# Nanobody design against a DUF4397 domain-containing protein

The target was a DUF4397 domain-containing protein from the Bacteroidota/Chlorobiota group.

Target sequence: MANTINVKQCDNELIILAYQGSASFELCRILSGNYNSVNVNINIYPGQFQGTLLLDGINIGLNGNYNIALAPGIYSLIGLCVDWGGPQACAFSLNGVGVSMITTGASIGLFAYTAPVTLTV

Starting nanobody, numbered sequentially rather than by an antibody scheme: QVKLQESGGGLVQPGGSLRLSCASSVPVSLIFTMGWYRQAPGKQRELVAGIAKYGRIYYADSVKGRFTISRDDAKNTVFLQMNSLTTEDTAVYYCNAYVIENIELGEYWGQGTQVTVSS

Here is the predicted structure of the unmutated complex.
Amino acid sequence: MANTINVKQCDNELIILAYQGSASFELCRILSGNYNSVNVNINIYPGQFQGTLLLDGINIGLNGNYNIALAPGIYSLIGLCVDWGGPQACAFSLNGVGVSMITTGASIGLFAYTAPVTLTV
Amino acid sequence: QVKLQESGGGLVQPGGSLRLSCASSVPVSLIFTMGWYRQAPGKQRELVAGIAKYGRIYYADSVKGRFTISRDDAKNTVFLQMNSLTTEDTAVYYCNAYVIENIELGEYWGQGTQVTVSS
């Protein structure tokens, strides 16, 4: 089954970590400058993981479709949202379902994160 | 249980320097961010500086250029070098960390260390 992560808000940094058992790795990292637009679709297909998908939109924003190969299995994802100063925005969905954010209340740095969300590849 | 242990506070004259340390009982691989907050009497606790996983560093505007945060991964320790101190830097300084355990993020605080800047 195809899986899609959609990112429509990222000011400034969204890090998605993946866990499988006790092992963990960075699945993707999305960077955007203050007030820059983000509209990114990340398609996850069965295959050999080639390392973190890094999308750097710090100067001009981001939009587009991207692909990640990931070995079949069950993963837990955690989203981490980091502000470098200025406005804060962070949101993503998995398979059309928005992932709930938990705020830290911080005025800079880690300002929001998620509970684990299941990804089945 | 995650434990954070601050050290290095004390009394210093204006213009002086101090180096704060915060040691963590858990490996750095489990820590997403570590940092320093401070609270002066009658004021809200405020972020001073932080260092996130993969090395991204954050400073409050009031300390930029004077304070430097750094990390020694082998010692699971974060440092705050505080230079050019003024009386406005007088506060209790708290170490803070967000730690990922069992695929959940938890927030932890140290007990605080007093920094007093006085002539």
């Amino acid at each position: 089954m195809a899986n899609t992560i959609n990112v429509k808000q990222c000011d400034n940094e969204l890090i998605i970590l993946a866990y499988q058992g006790s092992a963990s790795f960075e699945l993707c990292r999305i960077l955007s400058g203050n007030y820059n637009s983000v509209n990114v679709n990340i398609n996850i297909y069965p295959g050999q993981f080639q390392g973190t998908l890094l999308l750097d939109g710090i100067n001009i924003g981001l939009n587009g479709n991207y692909n990640i190969a990931l070995a079949p299995g069950i993963y837990s994802l955690i989203g981490l949202c980091v502000d470098w100063g200025g406005p804060q925005a962070c949101a993503f969905s998995l398979n059309g379902v928005g992932v709930s954010m938990i705020t830290t209340g911080a005025s800079i740095g880690l300002f929001a994160y998620t509970a684990p969300v299941t990804l089945t590849v | 249980q995650v434990k954070l242990q601050e050290s290095g506070g004390g009394l210093v004259q204006p213009g002086g320097s101090l180096r704060l340390s915060c040691a963590s009982s858990v490996p750095v691989s489990l820590i997403f961010t570590m940092g320093w907050y401070r609270q002066a009497p009658g004021k809200q606790r405020e972020l001073v500086a932080g260092i996130a996983k993969y090395g991204r560093i954050y400073y409050a505007d009031s300390v930029k250029g004077r304070f430097t945060i750094s990390r020694d991964d082998a010692k699971n320790t974060v440092f705050l070098q505080m230079n050019s101190l003024t009386t406005e830097d007088t506060a209790v300084y708290y170490c803070n960390a967000y730690v990922i355990e069992n695929i959940e993020l938890g927030e932890y605080w140290g007990q605080g260390t007093q920094v007093t800047v006085s002539s």

All structures and effects on binding described here were computed predictions, not laboratory measurements.

1. Taken together, Y to H at position 98 and L to I at 105 appeared to disfavor predicted binding relative to the starting design, the first reference. In the binder's CDR3, Y98 had rested against target T104 and L110, and L105 against target L80 and Y113. The variant could not be placed reliably, so a poorer fit to this largely hydrophobic patch was only an inference.

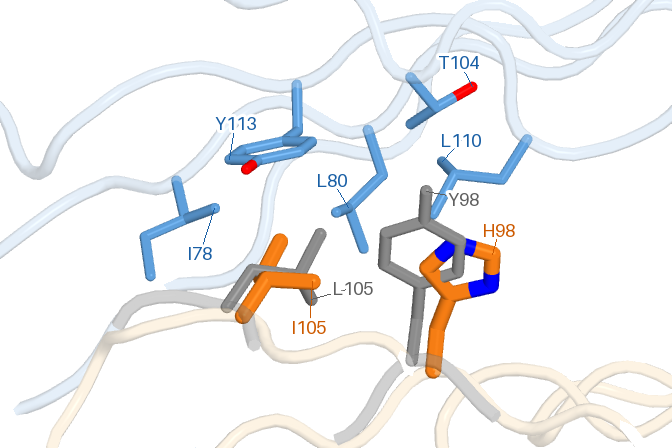
L to I at 105 and Y to H at 98 (old side chains gray, new orange), with target I78, L80, T104, L110 and Y113 in blue. Dashes in these pictures mark polar contacts in a single prediction; some don't hold up in repeat predictions, and the text doesn't count them.

2. Y to W at position 54, Y to E at 58, Y to K at 98 and L to T at 105 seemed to hurt predicted binding. Binder Y54 had hydrogen-bonded to target E26, and binder Y58 had covered target V82, I108 and G109. No dependable pose emerged, but charged or polar groups may have suited the nonpolar contacts of 58, 98 and 105 poorly.

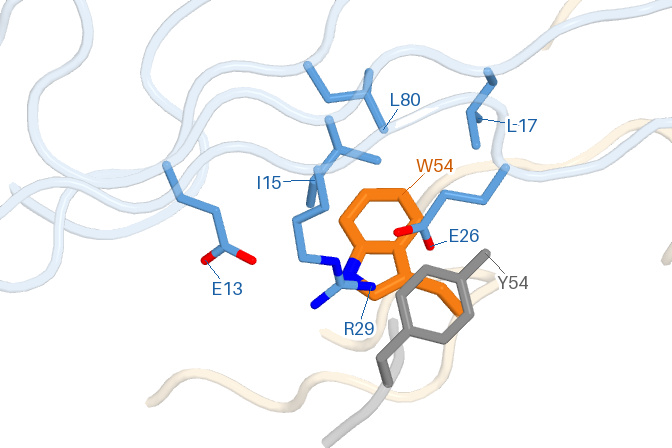
Y to W at 54, with target E13, I15, E26 and R29.

3. With Y to N introduced at both positions 58 and 98, predicted affinity fell sharply. The new contacts were uncertain. Asparagine, being small and polar, probably could not replace the broad rings that had lain against target V82, I108 and L110.

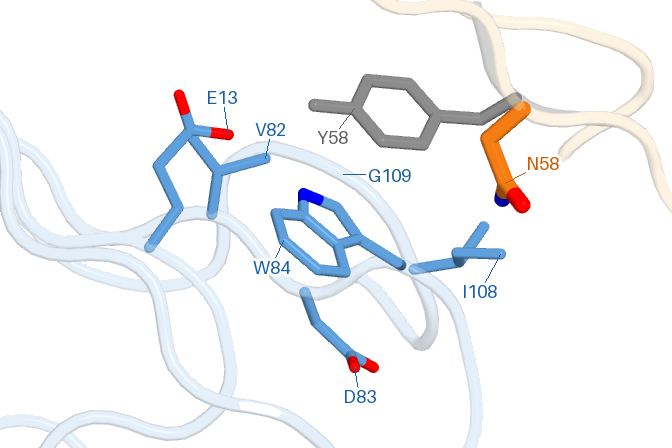
Y to N at 58, overlaid on the reference pose, with target V82, W84, I108 and G109.

4. For binding to the target, F to M at position 32 with I to Y at 103 was predicted to be strongly detrimental. F32 in the binder's CDR1 had met target I15, L80, V82 and L110, while I103 in CDR3 had met target Y19, S76, I78 and P116. Without a trustworthy pose, the contacts did not explain the loss.

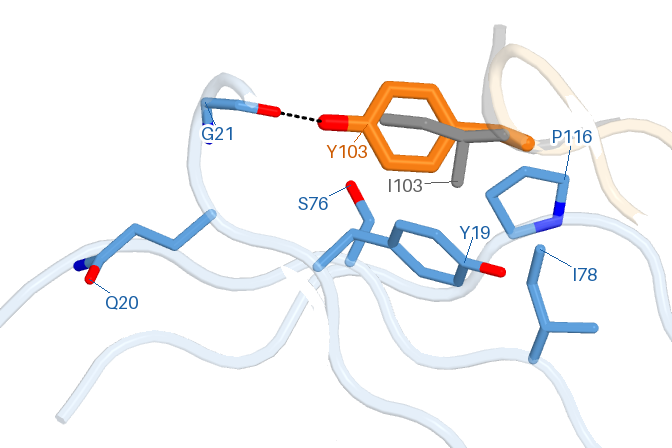
I to Y at 103, with target Y19, S76, I78 and P116.

5. When R to S at position 56, Y to F at 58, Y to P at 98 and E to Q at 104 entered the reference, modelled binding declined steeply. Serine could not keep the salt bridge from binder R56 to target E13, and proline removed the ring at 98 and may have strained the backbone. The variant's placement was too uncertain to confirm either cause.

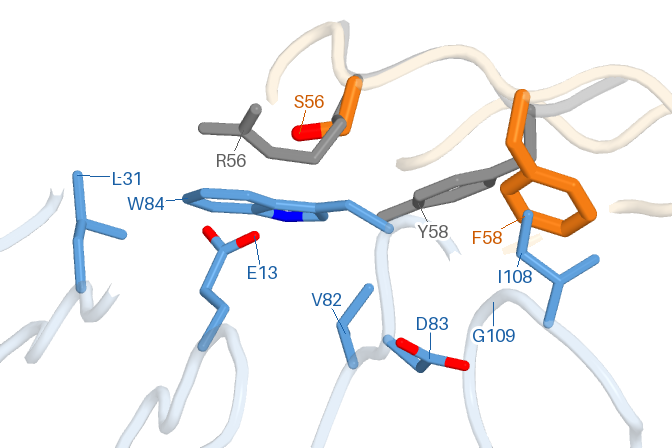
Y to F at 58 and R to S at 56, overlaid on the reference pose, with target E13, V82, W84 and I108.

6. As a pair, Y to G at position 54 and I to P at 103 appeared to favor predicted binding, and the variant became the reference. Binder G54 gave up the contacts with target E26 and R29, while P103 kept those with target Y19 and P116. Binder N102 gained packing against target Y19 and a hydrogen bond to the target G21 backbone, and Y98 reached target Y113. Proline may have steadied CDR3, though neither substitution was tested alone.

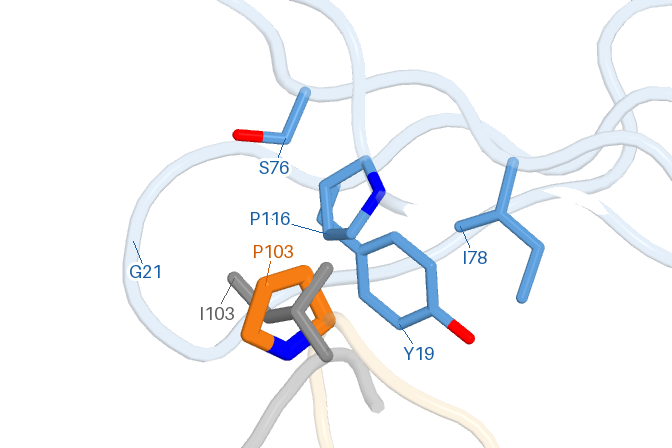
I to P at 103, with target Y19, G21, I78 and P116.

7. F to Y at position 32, R to K at 56, Y to K at 59 and N to D at 102 seemed to hurt predicted binding badly. No reliable pose was found. A hydroxyl on the hydrophobic patch beneath binder F32 could have been costly, as could disturbing the links from binder R56 to target E13 and from binder N102 to target Y19 and G21.

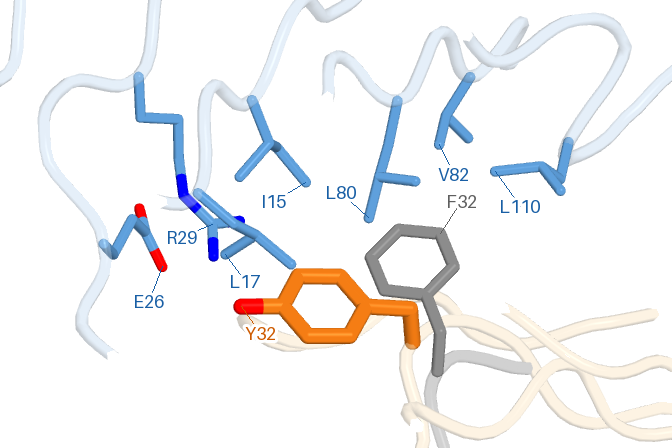
F to Y at 32, with target I15, L80, V82 and L110.

8. With Y to D at position 58, Y to L at 98, E to L at 104 and L to W at 105, expected affinity fell a long way. The new arrangement was unresolved. Aspartate plausibly suited target V82, W84 and I108 less than a ring had, and tryptophan may have been too bulky beside target L80 and Y113.

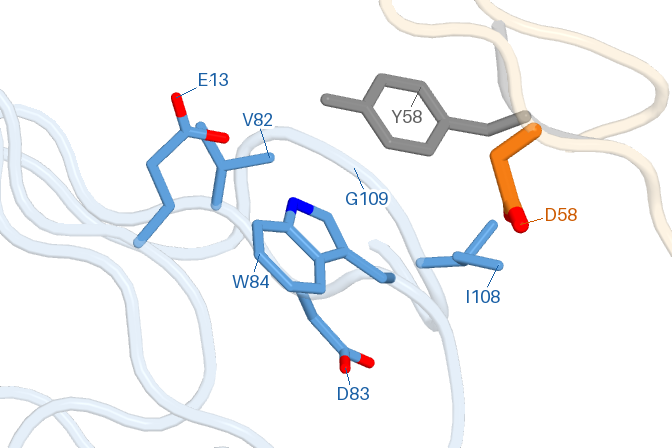
Y to D at 58, overlaid on the reference pose, with target V82, D83, W84 and I108.

9. F to I at position 32, Y to F at 58 and L to F at 105 were jointly beneficial for predicted binding and were carried forward. The binder shifted: I32 only grazed target L80, F58 kept target W84, and F105 added target L110 to L80 and Y113. Binder E104 gained a backbone hydrogen bond with target Y19, while binder T33 and Y98 lost contacts. The benefit may have come from the new seating as a whole.

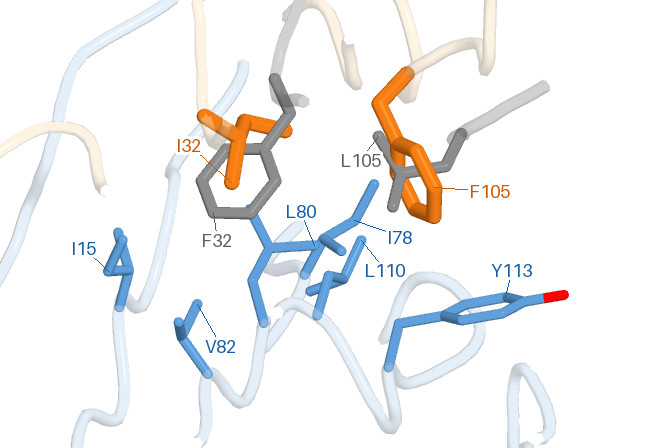
L to F at 105 and F to I at 32, with target I15, L80, V82, L110 and Y113.

10. When A to S at position 52 and R to F at 56 were introduced, modelled binding improved, giving a new reference. In the binder's CDR2, A52 had made no lasting contact, and R56 by then only brushed target I58. S52 hydrogen-bonded to target E13, F56 settled against target L31, I58 and W84, and binder K53 gained a salt bridge to target E26. A small hydrogen-bond donor and a nonpolar ring each seemed to match their neighbors.

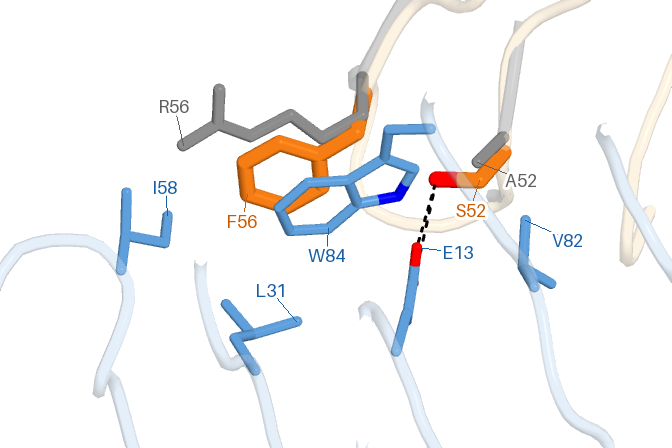
R to F at 56 and A to S at 52, with target E13, L31, I58 and W84.

11. Taken together, F to Y at position 56 and Y to S at 98 appeared to disfavor predicted binding strongly. Binder Y56 kept its predecessor's partners and added target N12 and E13, and S98 still touched target L110. However, the pose moved, parting binder F58 from target G109 and binder I100 from target L17. Losing the ring at 98 was a plausible cause, though the new hydroxyl at 56 could not be excluded.

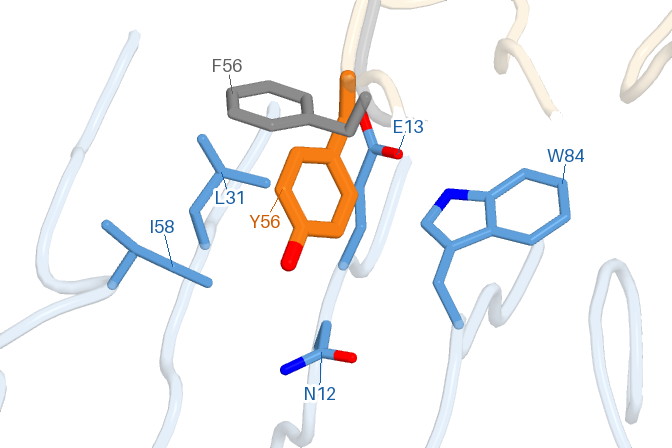
F to Y at 56, with target N12, E13, L31, I58 and W84.

12. Y to D at position 59 and E to K at 101 seemed not to matter for predicted binding and were not kept. Binder residue 59 skimmed target I108 before and after, and K101 lacked the backbone hydrogen bond that E101 had made with target Y19. Both side chains probably lay too far toward the periphery for their charge to count.

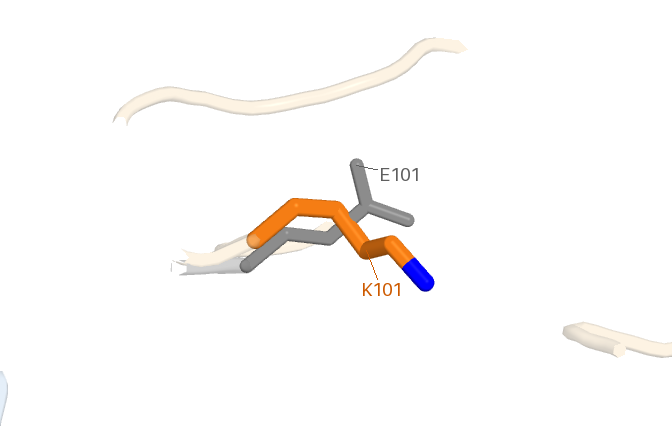
E to K at 101, with no target residue near enough to be drawn.

13. With I to P at position 57, I to V at 100, E to P at 101 and F back to L at 105, predicted affinity rose, and the variant became the reference. Binder V100 kept target L17 and added target I78, while L105 lay against target L110 and Y113. Backbone hydrogen bonds with target Y19 moved from binder 101 and 104 to 100 and 102; binder N102 let go of target G21 and S22, and G54 gained a backbone bond to target E13. The prolines hardly met the target, so any contribution was probably through loop shape.

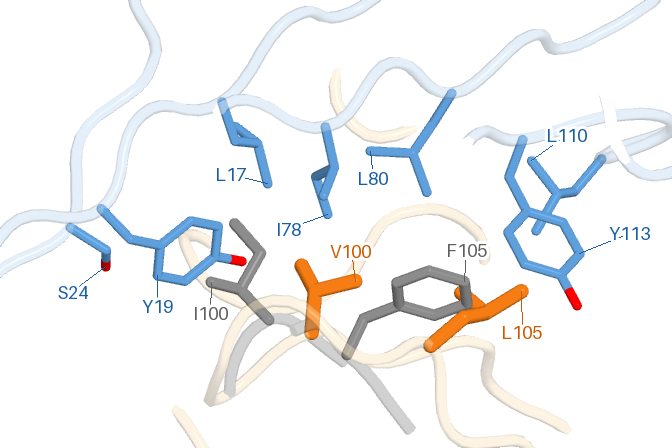
I to V at 100 and F to L at 105, with target L17, Y19, I78, L110 and Y113.

14. For binding, F to N at position 58 with Y to R at 98 was predicted to be highly detrimental. Binder F58 had spanned target V82, W84, I108 and G109, whereas N58 retained only W84. Binder R98 still reached target L110, but the pose shifted, separating framework L47 from target I108 and binder K53 from target E26. The two rings may have been holding the binder in place.

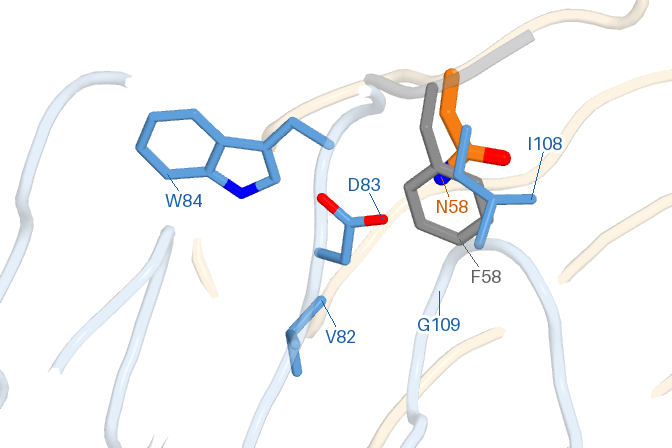
F to N at 58, with target V82, W84, I108 and G109.

15. When V to Y at position 100 and P to F at 103 were put into the reference, computed binding declined. Both new rings met target Y19, but position 100 lost target L17 and position 103 lost target P116. Binder N102's backbone hydrogen bond and binder K53's salt bridge also disappeared, suggesting that the added bulk disturbed the fit.

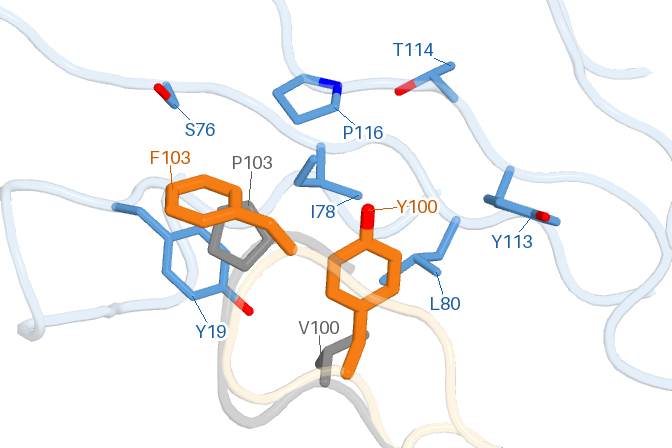
V to Y at 100 and P to F at 103, with target Y19, S76, I78, L80 and P116.

16. In combination, S to F at position 52 and L to V at 105 appeared to disfavor predicted binding heavily. Binder F52 touched target V82 but had no hydroxyl to offer target E13, and the shorter V105 kept target Y113 while losing L110. Binder K53 also lost target I15 and its salt bridge. New packing elsewhere in CDR3 apparently did not compensate.

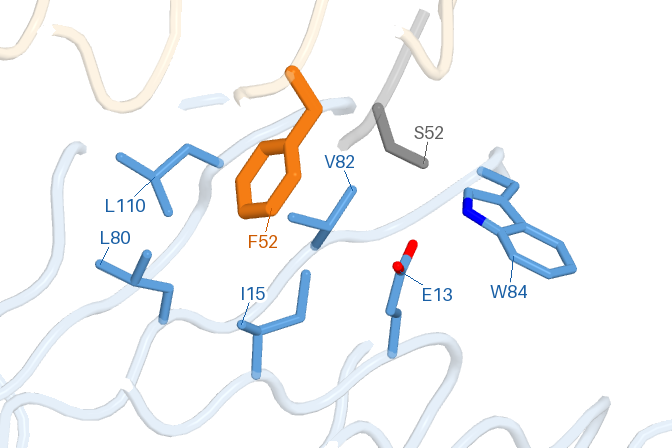
S to F at 52, with target E13, I15, V82 and W84.

17. T to D at position 33, F to L at both 56 and 58, and Y to G at 98 seemed to hurt predicted binding severely. The substitutions removed three interface rings and placed a charge where binder T33 had touched target V82. Any of these could have contributed, and no credible pose was available to distinguish them.

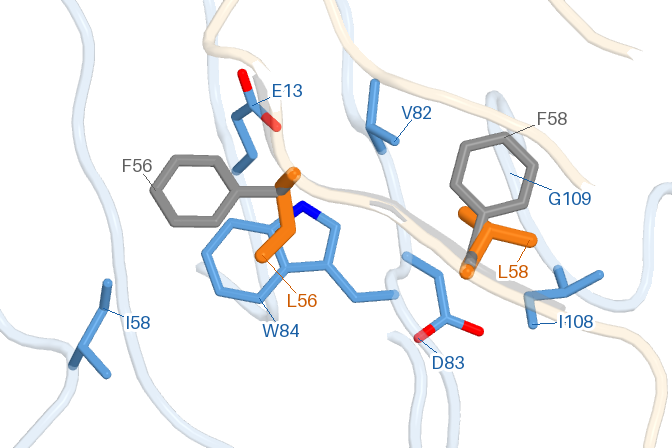
F to L at 58 and 56, overlaid on the reference pose, with target I58, V82, W84 and I108.

18. With F to H at position 58 and Y to M at 98, modelled affinity fell sharply. Binder H58 kept target W84 and G109 but not V82 or I108, and M98 still met target L110. Binder K53 and G54 lost their polar links to target E26 and E13. A smaller, more polar ring and a flexible chain seemed poor stand-ins for the original pair.

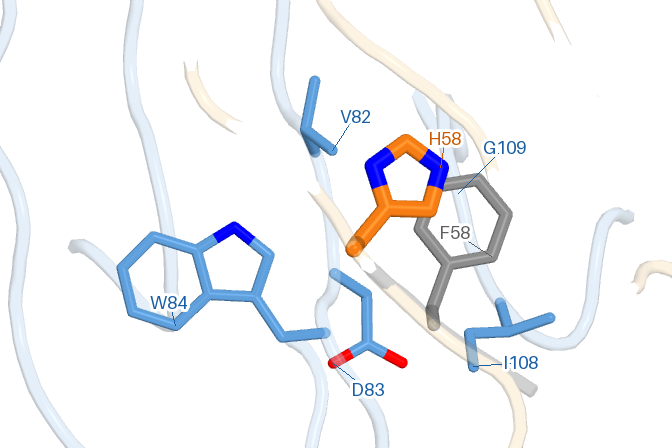
F to H at 58, with target V82, W84, I108 and G109.

19. L to K at position 30 with P to A at 103 was predicted to be neutral for binding, so the reference stayed. Binder L30 had only grazed target S24, and K30 found no stable partner. Binder A103 kept target Y19 and exchanged target P116 for I78. New packing by binder V100 may have offset the loss of binder N102's backbone hydrogen bond.

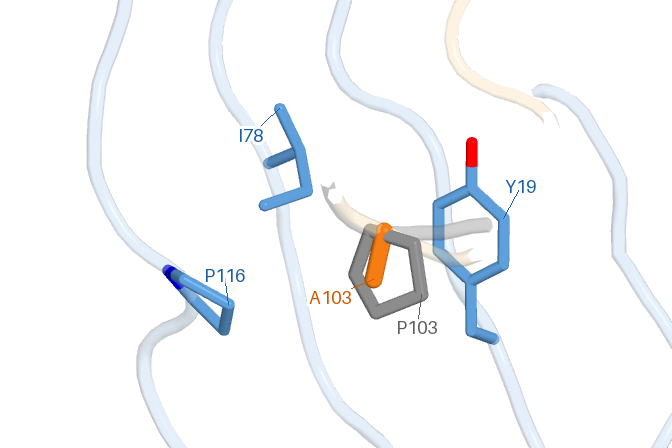
P to A at 103, with target Y19, I78 and P116.

The best design was variant 13, which accumulated the substitutions of variants 6, 9, 10 and 13 and was predicted to bind far better than the start.

Final sequence: QVKLQESGGGLVQPGGSLRLSCASSVPVSLIITMGWYRQAPGKQRELVAGISKGGFPFYADSVKGRFTISRDDAKNTVFLQMNSLTTEDTAVYYCNAYVVPNPELGEYWGQGTQVTVSS

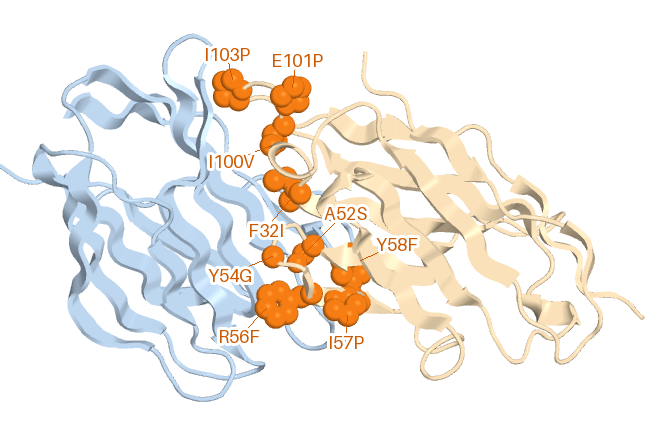
The final complex, with the target pale blue, the binder pale orange and side chains that differ from the start as orange spheres.

Overall, the predictions favored hydrophobic packing supported by a few polar links, although substitutions always came in groups and individual roles remained inferences. In the binder's CDR2, they favored phenylalanine at 56 against target L31, I58 and W84, and at 58 against target V82, W84, I108 and G109. Beside these, a small serine at 52 and the backbone of G54 bonded to target E13, and a positive K53 paired with target E26. Binder I32, T33 and L47 added packing against target L80, V82 and I108, respectively.

In CDR3, the predictions favored tyrosine at 98 on target L110, leucine or phenylalanine at 105 near target Y113, and compact nonpolar residues at 100 and 103, with the loop backbone hydrogen-bonded to target Y19. Charge was tolerated at peripheral positions 30, 59 and 101 in the neutral variants. The changes to avoid, as modelled, were polar or charged replacements for the ring at 58, bulky rings at 52, 100 or 103, and loss of Y98, since every variant lacking it fared worse.